# Reading a minibinder interface on a Streptomyces PqqD family protein

The surface covered by the binder was mostly helical. On the target, a PqqD family protein from Streptomyces, it included a stretch bearing aspartate, glutamate and isoleucine, a patch of leucine, valine and glycine, and a short loop near the N terminus.

Target sequence: MERVEAELFTDGGNDAVVRLPGRKFPGVLMQGDSLHILRSDLAEVVEACARGDLAEARDSAGLLLVGLDALLTRYEDALQQHEIPRPN

The 91-residue minibinder met this surface with its second helix, its first two strands and nearby loops.

Starting design: NLEYKNIKPNENVTLEDLDKYFKKLKEKGIELSKSEQEQVKRHFLIQKKAGSPQELGYVKAVDGSIYEVALIDDELVLQNVKTGEIVSVKL

Structures and binding effects alike were computed, not measured, each verdict reflecting how a structure prediction model rated the interface. Every design was made from the current lead, the best so far, and compared with it.

## The second helix and the target's acidic stretch

The first design changed binder glutamine 39 to arginine and valine 69 to isoleucine. Gln39, in the second helix, only grazed target Glu44 and Leu63, while Val69, in the second strand, had no lasting target contact. Computed binding went up, and both replacements were kept. Arg39 formed salt bridges with target Glu44 and Glu56, whereas Ile69 stayed out of contact. Charge pairing was the likelier cause, although neither replacement was tested alone.

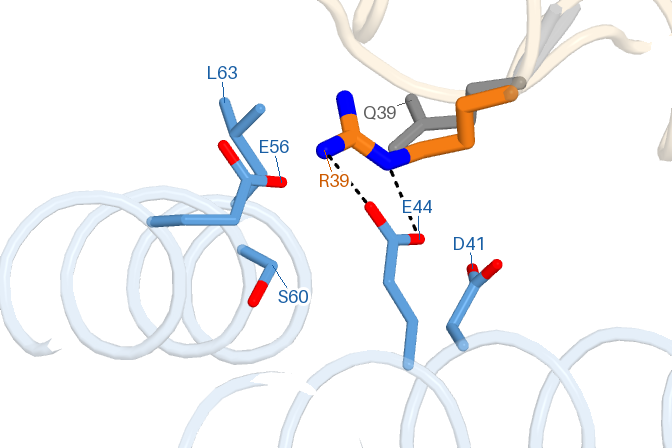
Glutamine 39 (gray) to arginine (orange), with target Asp41, Glu44, Glu56, Ser60 and Leu63 in blue. Dashes in these pictures mark polar contacts in a single prediction; only those that persist from model to model count as bonds in the text.

Next came binder arginine 39 to tyrosine, at the residue now bridging target Glu44 and Glu56. Computed binding fell sharply. The model could not settle on a reliable arrangement, so no new contacts could be read, though the loss of positive charge was a plausible cause.

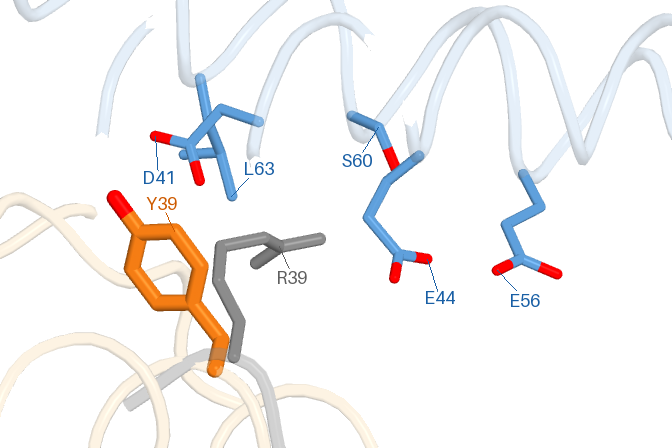
Arginine 39 to tyrosine, with target Asp41, Glu44 and Glu56.

Farther along the binder helix, isoleucine 46 to threonine altered a residue resting on target Asp33, His36 and Ile37. Predicted binding was essentially unchanged, and isoleucine stayed. Thr46 still met Asp33 and Ile37 but not His36, and binder Arg39 lost its bridge to target Glu56, suggesting that these contacts were dispensable here.

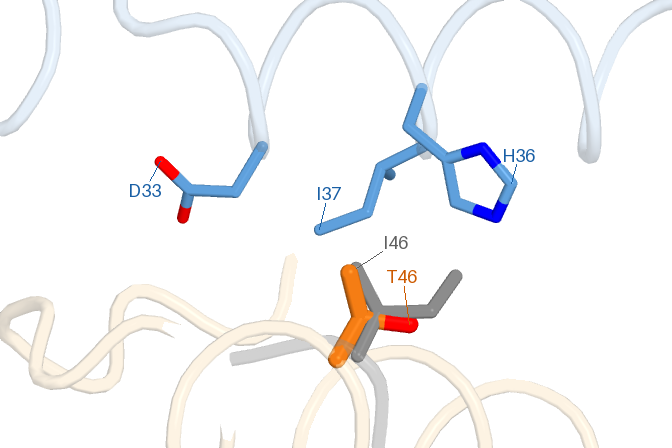
Isoleucine 46 to threonine, with target Asp33, His36 and Ile37.

## The target loop and the region around Glu44

In the binder's N-terminal loop, tyrosine 4 to arginine replaced a ring that lay against target Gly13. The calculation favored this design, and it became the current lead. Arg4 made no persistent target contact in this structure, so the contacts did not explain the gain.

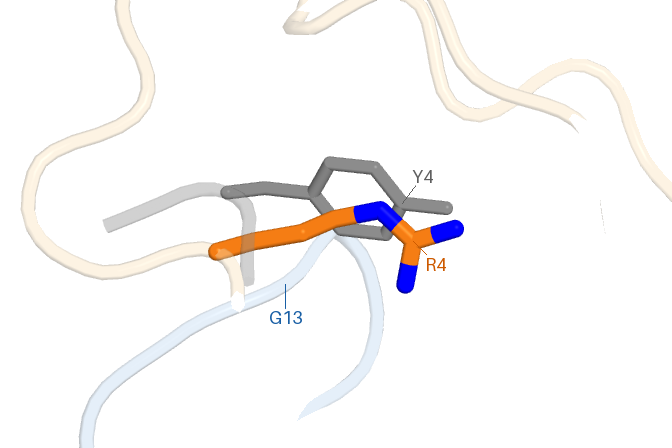
Tyrosine 4 to arginine, with target Gly13.

Binder arginine 42 to phenylalanine changed a helix residue that hydrogen-bonded to target Ser40 and formed salt bridges with Asp41 and Glu44. This was predicted to diminish binding greatly. Phe42 merely leaned on Ser40, and binder Arg39 moved its salt bridge from Glu44 to Asp41. Apparently one arginine could not serve these neighboring carboxylates as well as the pair had.

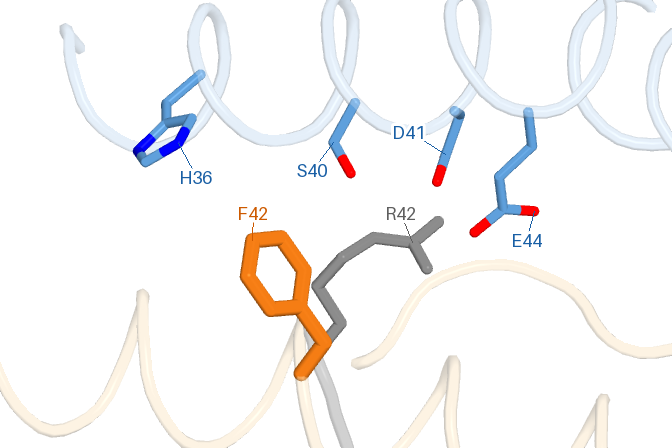
Arginine 42 to phenylalanine, with target His36, Ser40, Asp41 and Glu44.

Glutamate 55 to glutamine altered a binder loop residue that touched target Gly13 and Asn14 and hydrogen-bonded to the Asn14 backbone. Computed binding went down. Gln55 still touched and hydrogen-bonded to Asn14, but no longer held its backbone or met Gly13, and the backbone of binder Pro53 lost its bond to Asn14. A carboxylate, being the stronger hydrogen-bond acceptor, may have suited this loop better than an amide.

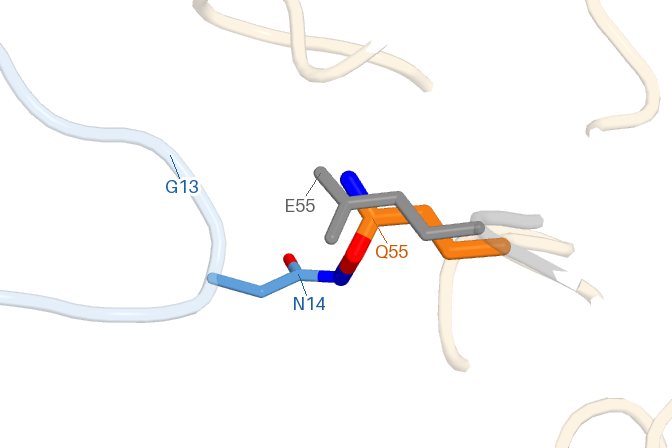
Glutamate 55 to glutamine, with target Gly13 and Asn14.

Another design changed binder arginine 39 to asparagine. In the current lead, this arginine paired with target Glu44 alone. The calculation strongly disfavored the replacement. Asn39 found no stable partner, probably because it had neither the reach nor the charge to engage the glutamate.

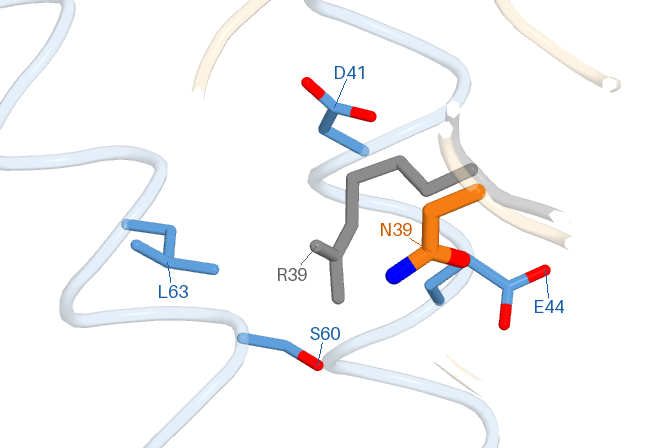
Arginine 39 to asparagine, with target Asp41, Glu44, Ser60 and Leu63.

Binder arginine 39 to lysine was then combined with isoleucine 66 to alanine. Arg39 bridged target Glu44, and Ile66, in the second strand, sat against target Leu63. Predicted binding dropped steeply. Lys39 only brushed Asp41, Glu44 and Leu63, and Ala66 scarcely reached Leu63. Lysine's charge may have been a poor substitute for arginine's broad, hydrogen-bonding guanidinium group, but the lost hydrophobic packing could also have been responsible.

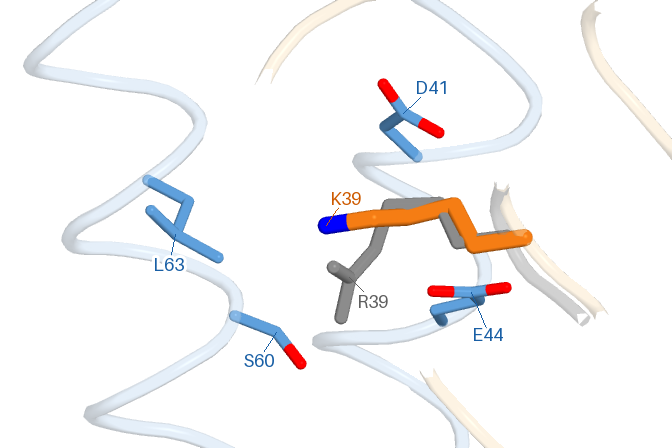
Arginine 39 to lysine, with target Asp41, Glu44, Ser60 and Leu63.

## The nonpolar patch and the surroundings of Asp33

On the binder's first strand, tyrosine 58 to threonine replaced a ring covering target Val66 and Gly67. Computed binding went far down. Thr58 reached only Val66, and binder Glu55 lost touch with target Gly13. Glycine leaves a shallow hollow on a helix, which a broad ring probably filled better than a short side chain.

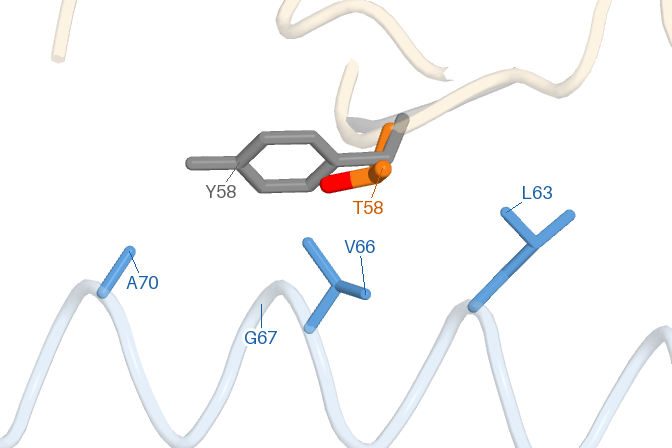
Tyrosine 58 to threonine, with target Leu63, Val66, Gly67 and Ala70.

The next design paired binder isoleucine 46 to leucine with serine 52 to lysine. Ile46 contacted target Asp33, His36 and Ile37, while Ser52, in a loop, hydrogen-bonded to Asp33. Together they were predicted to diminish binding. Leu46 retained only Ile37, Lys52 had no steady partner, and binder Pro53 and Glu55 lost contacts with the target loop. A positive charge thus did not guarantee a salt bridge to Asp33, although either replacement could have caused the decline.

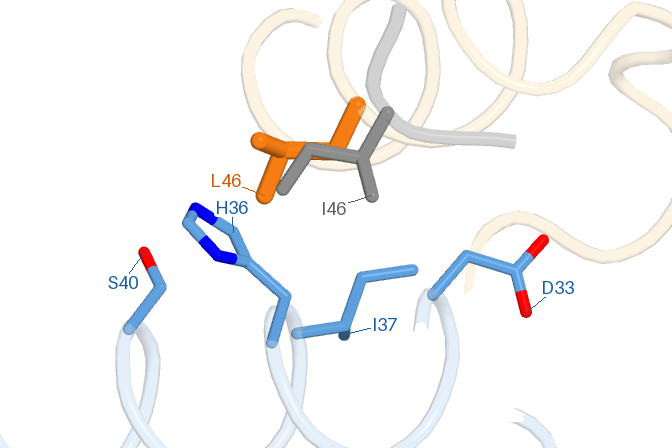
Isoleucine 46 to leucine, with target Asp33, His36, Ile37 and Ser40.

Binder serine 52 to glutamine came with tyrosine 58 to tryptophan, changing the hydrogen-bond partner of target Asp33 and the ring over target Val66 and Gly67. The calculation disfavored the pair. Gln52 let go of the target, whereas Trp58 kept the ring's contacts and added Ala70. The missing serine bond seemed the likelier cause, but this design could not separate the effects.

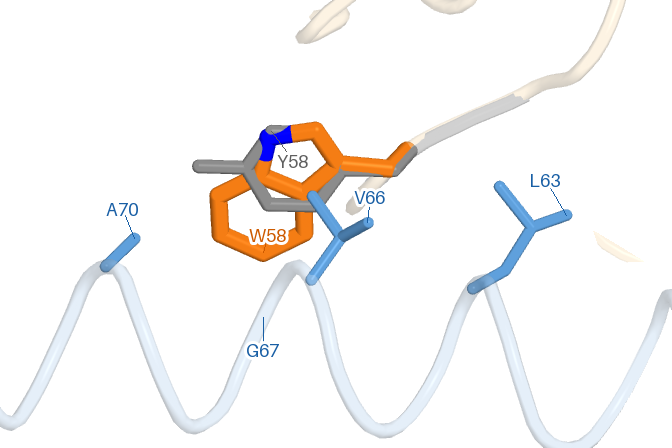
Tyrosine 58 to tryptophan, with target Leu63, Val66, Gly67 and Ala70.

In the binder helix, glutamine 47 to valine replaced a side chain lying on target Ile37. Computed binding fell markedly. Val47 touched Asp33 instead, and although binder Arg39 gained a hydrogen bond to target Ser60, binder Pro53 and Glu55 lost contacts with the target loop. A short, nonpolar residue probably suited the aspartate poorly and may have disturbed the adjoining loop.

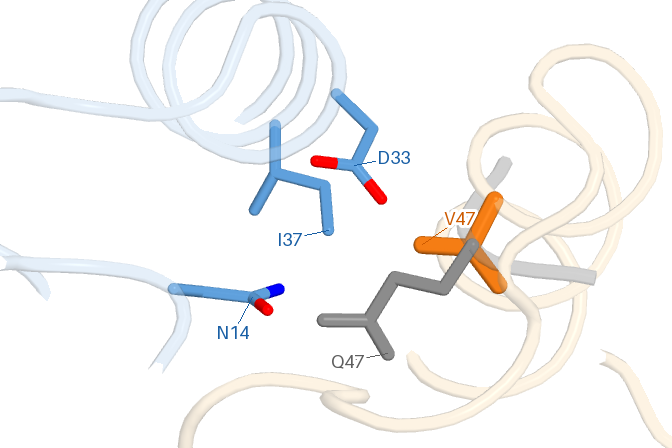
Glutamine 47 to valine, with target Asn14, Asp33 and Ile37.

Valine 59 to threonine added a hydroxyl to the binder's first strand, at a residue in only glancing contact with target Leu63. Predicted binding went down. Thr59 grazed Leu63 just as lightly, and binder Glu55 lost its contact with target Gly13. These small differences offered no clear explanation.

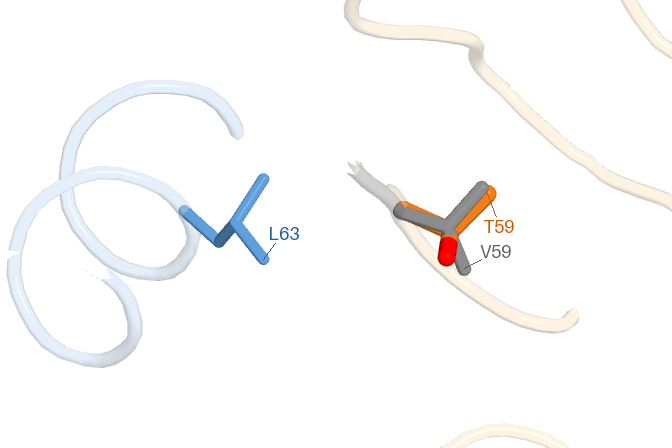
Valine 59 to threonine, with target Leu63.

Binder glutamine 47 to arginine returned to the helix residue lying on target Ile37. This was predicted to boost binding and was carried forward. Arg47 kept Ile37 and also lay against Asp33 and Ser34, forming a salt bridge with the former and a hydrogen bond with the latter. Unlike valine, it combined a long aliphatic stem with a charged tip, which likely matched this mixed surface.

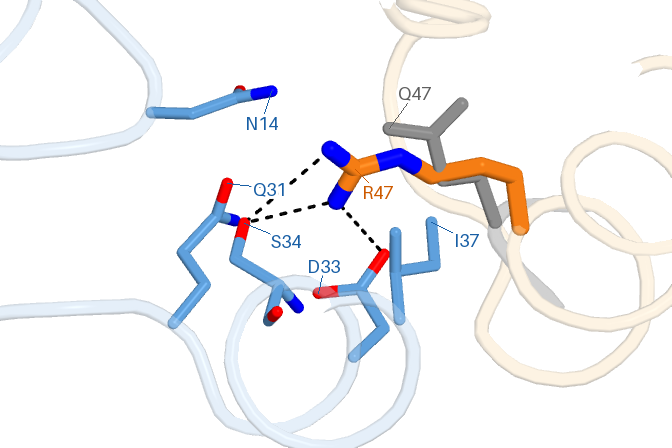
Glutamine 47 to arginine, with target Asn14, Asp33, Ser34 and Ile37.

## The helix near Glu56 and the binder's N-terminal loop

Serine 35 to phenylalanine placed a ring in the binder's second helix, where serine had no regular target contact. Computed binding held about level, so the current lead stood. Phe35 lay against target Glu44 and Glu56, and binder Arg39 gained a hydrogen bond to target Ser60, but these additions apparently counted for little.

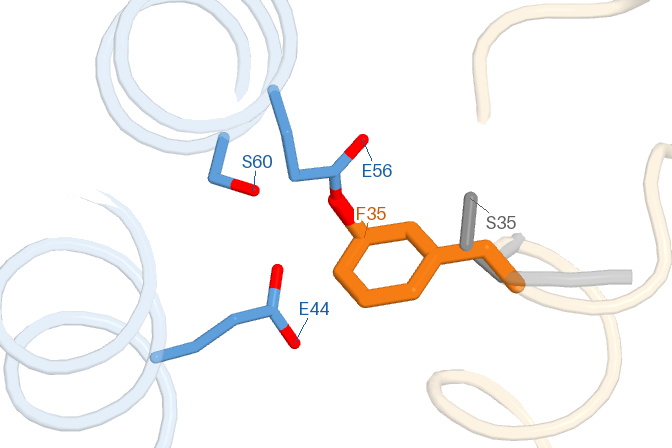
Serine 35 to phenylalanine, with target Glu44, Glu56 and Ser60.

Binder glutamate 3 to serine shortened a loop residue that touched target Gly13, hydrogen-bonded to the backbones of Gly13 and Asn14, and formed a salt bridge with Arg74. The calculation was indifferent, and glutamate was retained. Ser3 only skimmed Gly13 and Arg74. The lost polar contacts may have been worth little, as often happens where water competes for them.

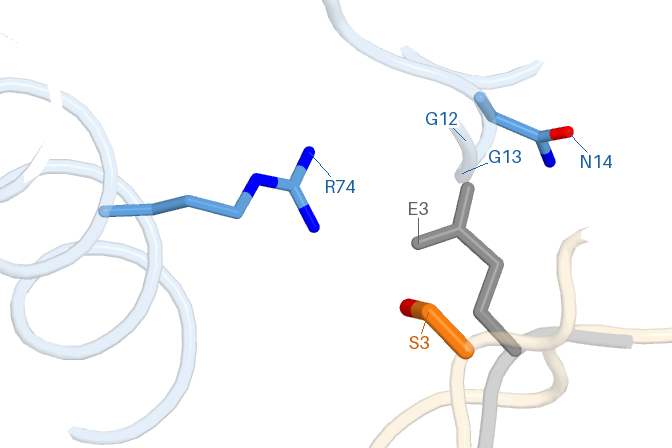
Glutamate 3 to serine, with target Gly12, Gly13, Asn14 and Arg74.

Asparagine 6 to lysine, in the same binder loop, was tried together with serine 35 to phenylalanine. Neither original residue had a sustained target contact. Computed binding rose, and both replacements entered the current lead. Phe35 again met target Glu44 and Glu56, Lys6 found no steady partner, and binder Arg4 came near the like charge of target Arg74. Since Phe35 alone had been neutral, Lys6 or the combination presumably mattered. Longer-range attraction to the acidic target was possible, but the contacts did not show a cause.

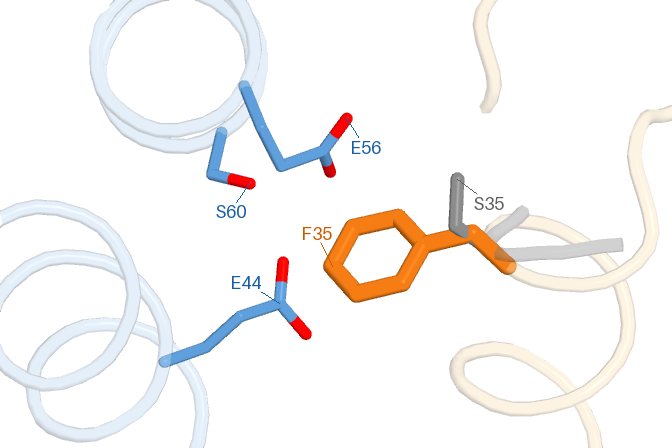
Serine 35 to phenylalanine, with target Glu44, Glu56 and Ser60.

## The contacts at Asp59 and Asp33

On the binder's first strand, tyrosine 58 to tryptophan was paired with lysine 60 to phenylalanine. Tyr58 covered target Val66 and Gly67, while Lys60 formed a salt bridge with Asp59 and leaned on Leu63. Predicted binding hardly moved, and neither replacement was kept. Trp58 added Ala70, and Phe60 rested on Asp59 and Leu63. Extra packing may have offset the lost salt bridge, or both changes may have been neutral.

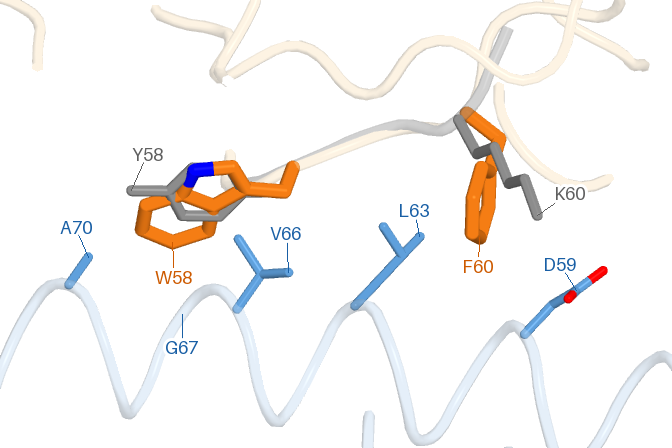
Tyrosine 58 to tryptophan and lysine 60 to phenylalanine, with target Asp59, Leu63, Val66, Gly67 and Ala70.

Binder arginine 47 to glutamate was combined with serine 52 to threonine. Both original residues bonded to target Asp33, and Arg47 also contacted Asn14, Ser34 and Ile37. The calculation heavily disfavored this design. Glu47 touched Ile37 and hydrogen-bonded to Asn14, but placed a negative charge beside Asp33. Thr52 made no lasting contact, and binder Arg4 and Pro53 lost contacts with the target loop. Repulsion and the lost bonds to Asp33 probably both contributed, in unknown shares.

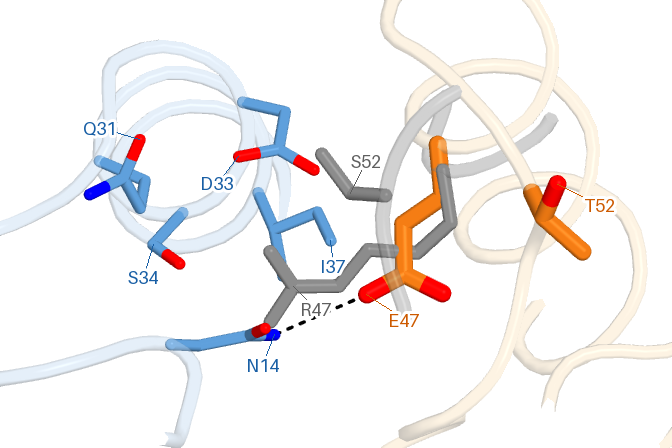
Arginine 47 to glutamate and serine 52 to threonine, with target Asn14, Asp33, Ser34 and Ile37.

## The whole interface

The best design carried tyrosine 4 to arginine, asparagine 6 to lysine, serine 35 to phenylalanine, glutamine 39 to arginine, glutamine 47 to arginine and valine 69 to isoleucine. Its computed binding was far above that of the start, and its interface was predicted with confidence.

Final design: NLERKKIKPNENVTLEDLDKYFKKLKEKGIELSKFEQERVKRHFLIRKKAGSPQELGYVKAVDGSIYEIALIDDELVLQNVKTGEIVSVKL

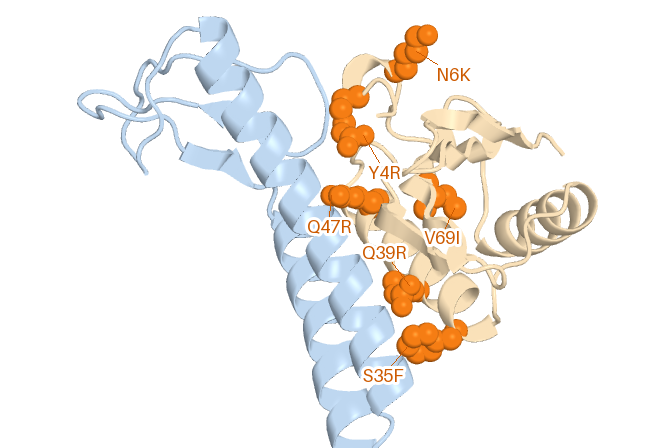
The final complex, with the target in pale blue, the binder in pale orange and side chains that differ from the start as orange spheres.

Above all, the predictions favored arginines at binder positions 39, 42 and 47, facing target Glu44, Asp41 and Asp33. They also favored an aromatic ring at binder position 58 over target Val66 and Gly67, and accepted either isoleucine or threonine at 46 against target Ile37. Binder Glu55 was preferred to glutamine at the target loop, and Val59 to threonine in the first strand. Binder Ser52, bonded to target Asp33, and Ile66, against target Leu63, seemed worth keeping, though both were changed only alongside other residues.

The predictions argued against aromatic or short neutral residues in place of those arginines, a negative charge beside target Asp33, and a small side chain at binder position 58. Designs that loosened the hold of binder Pro53 and Glu55 on target Gly13 and Asn14 were also consistently disfavored.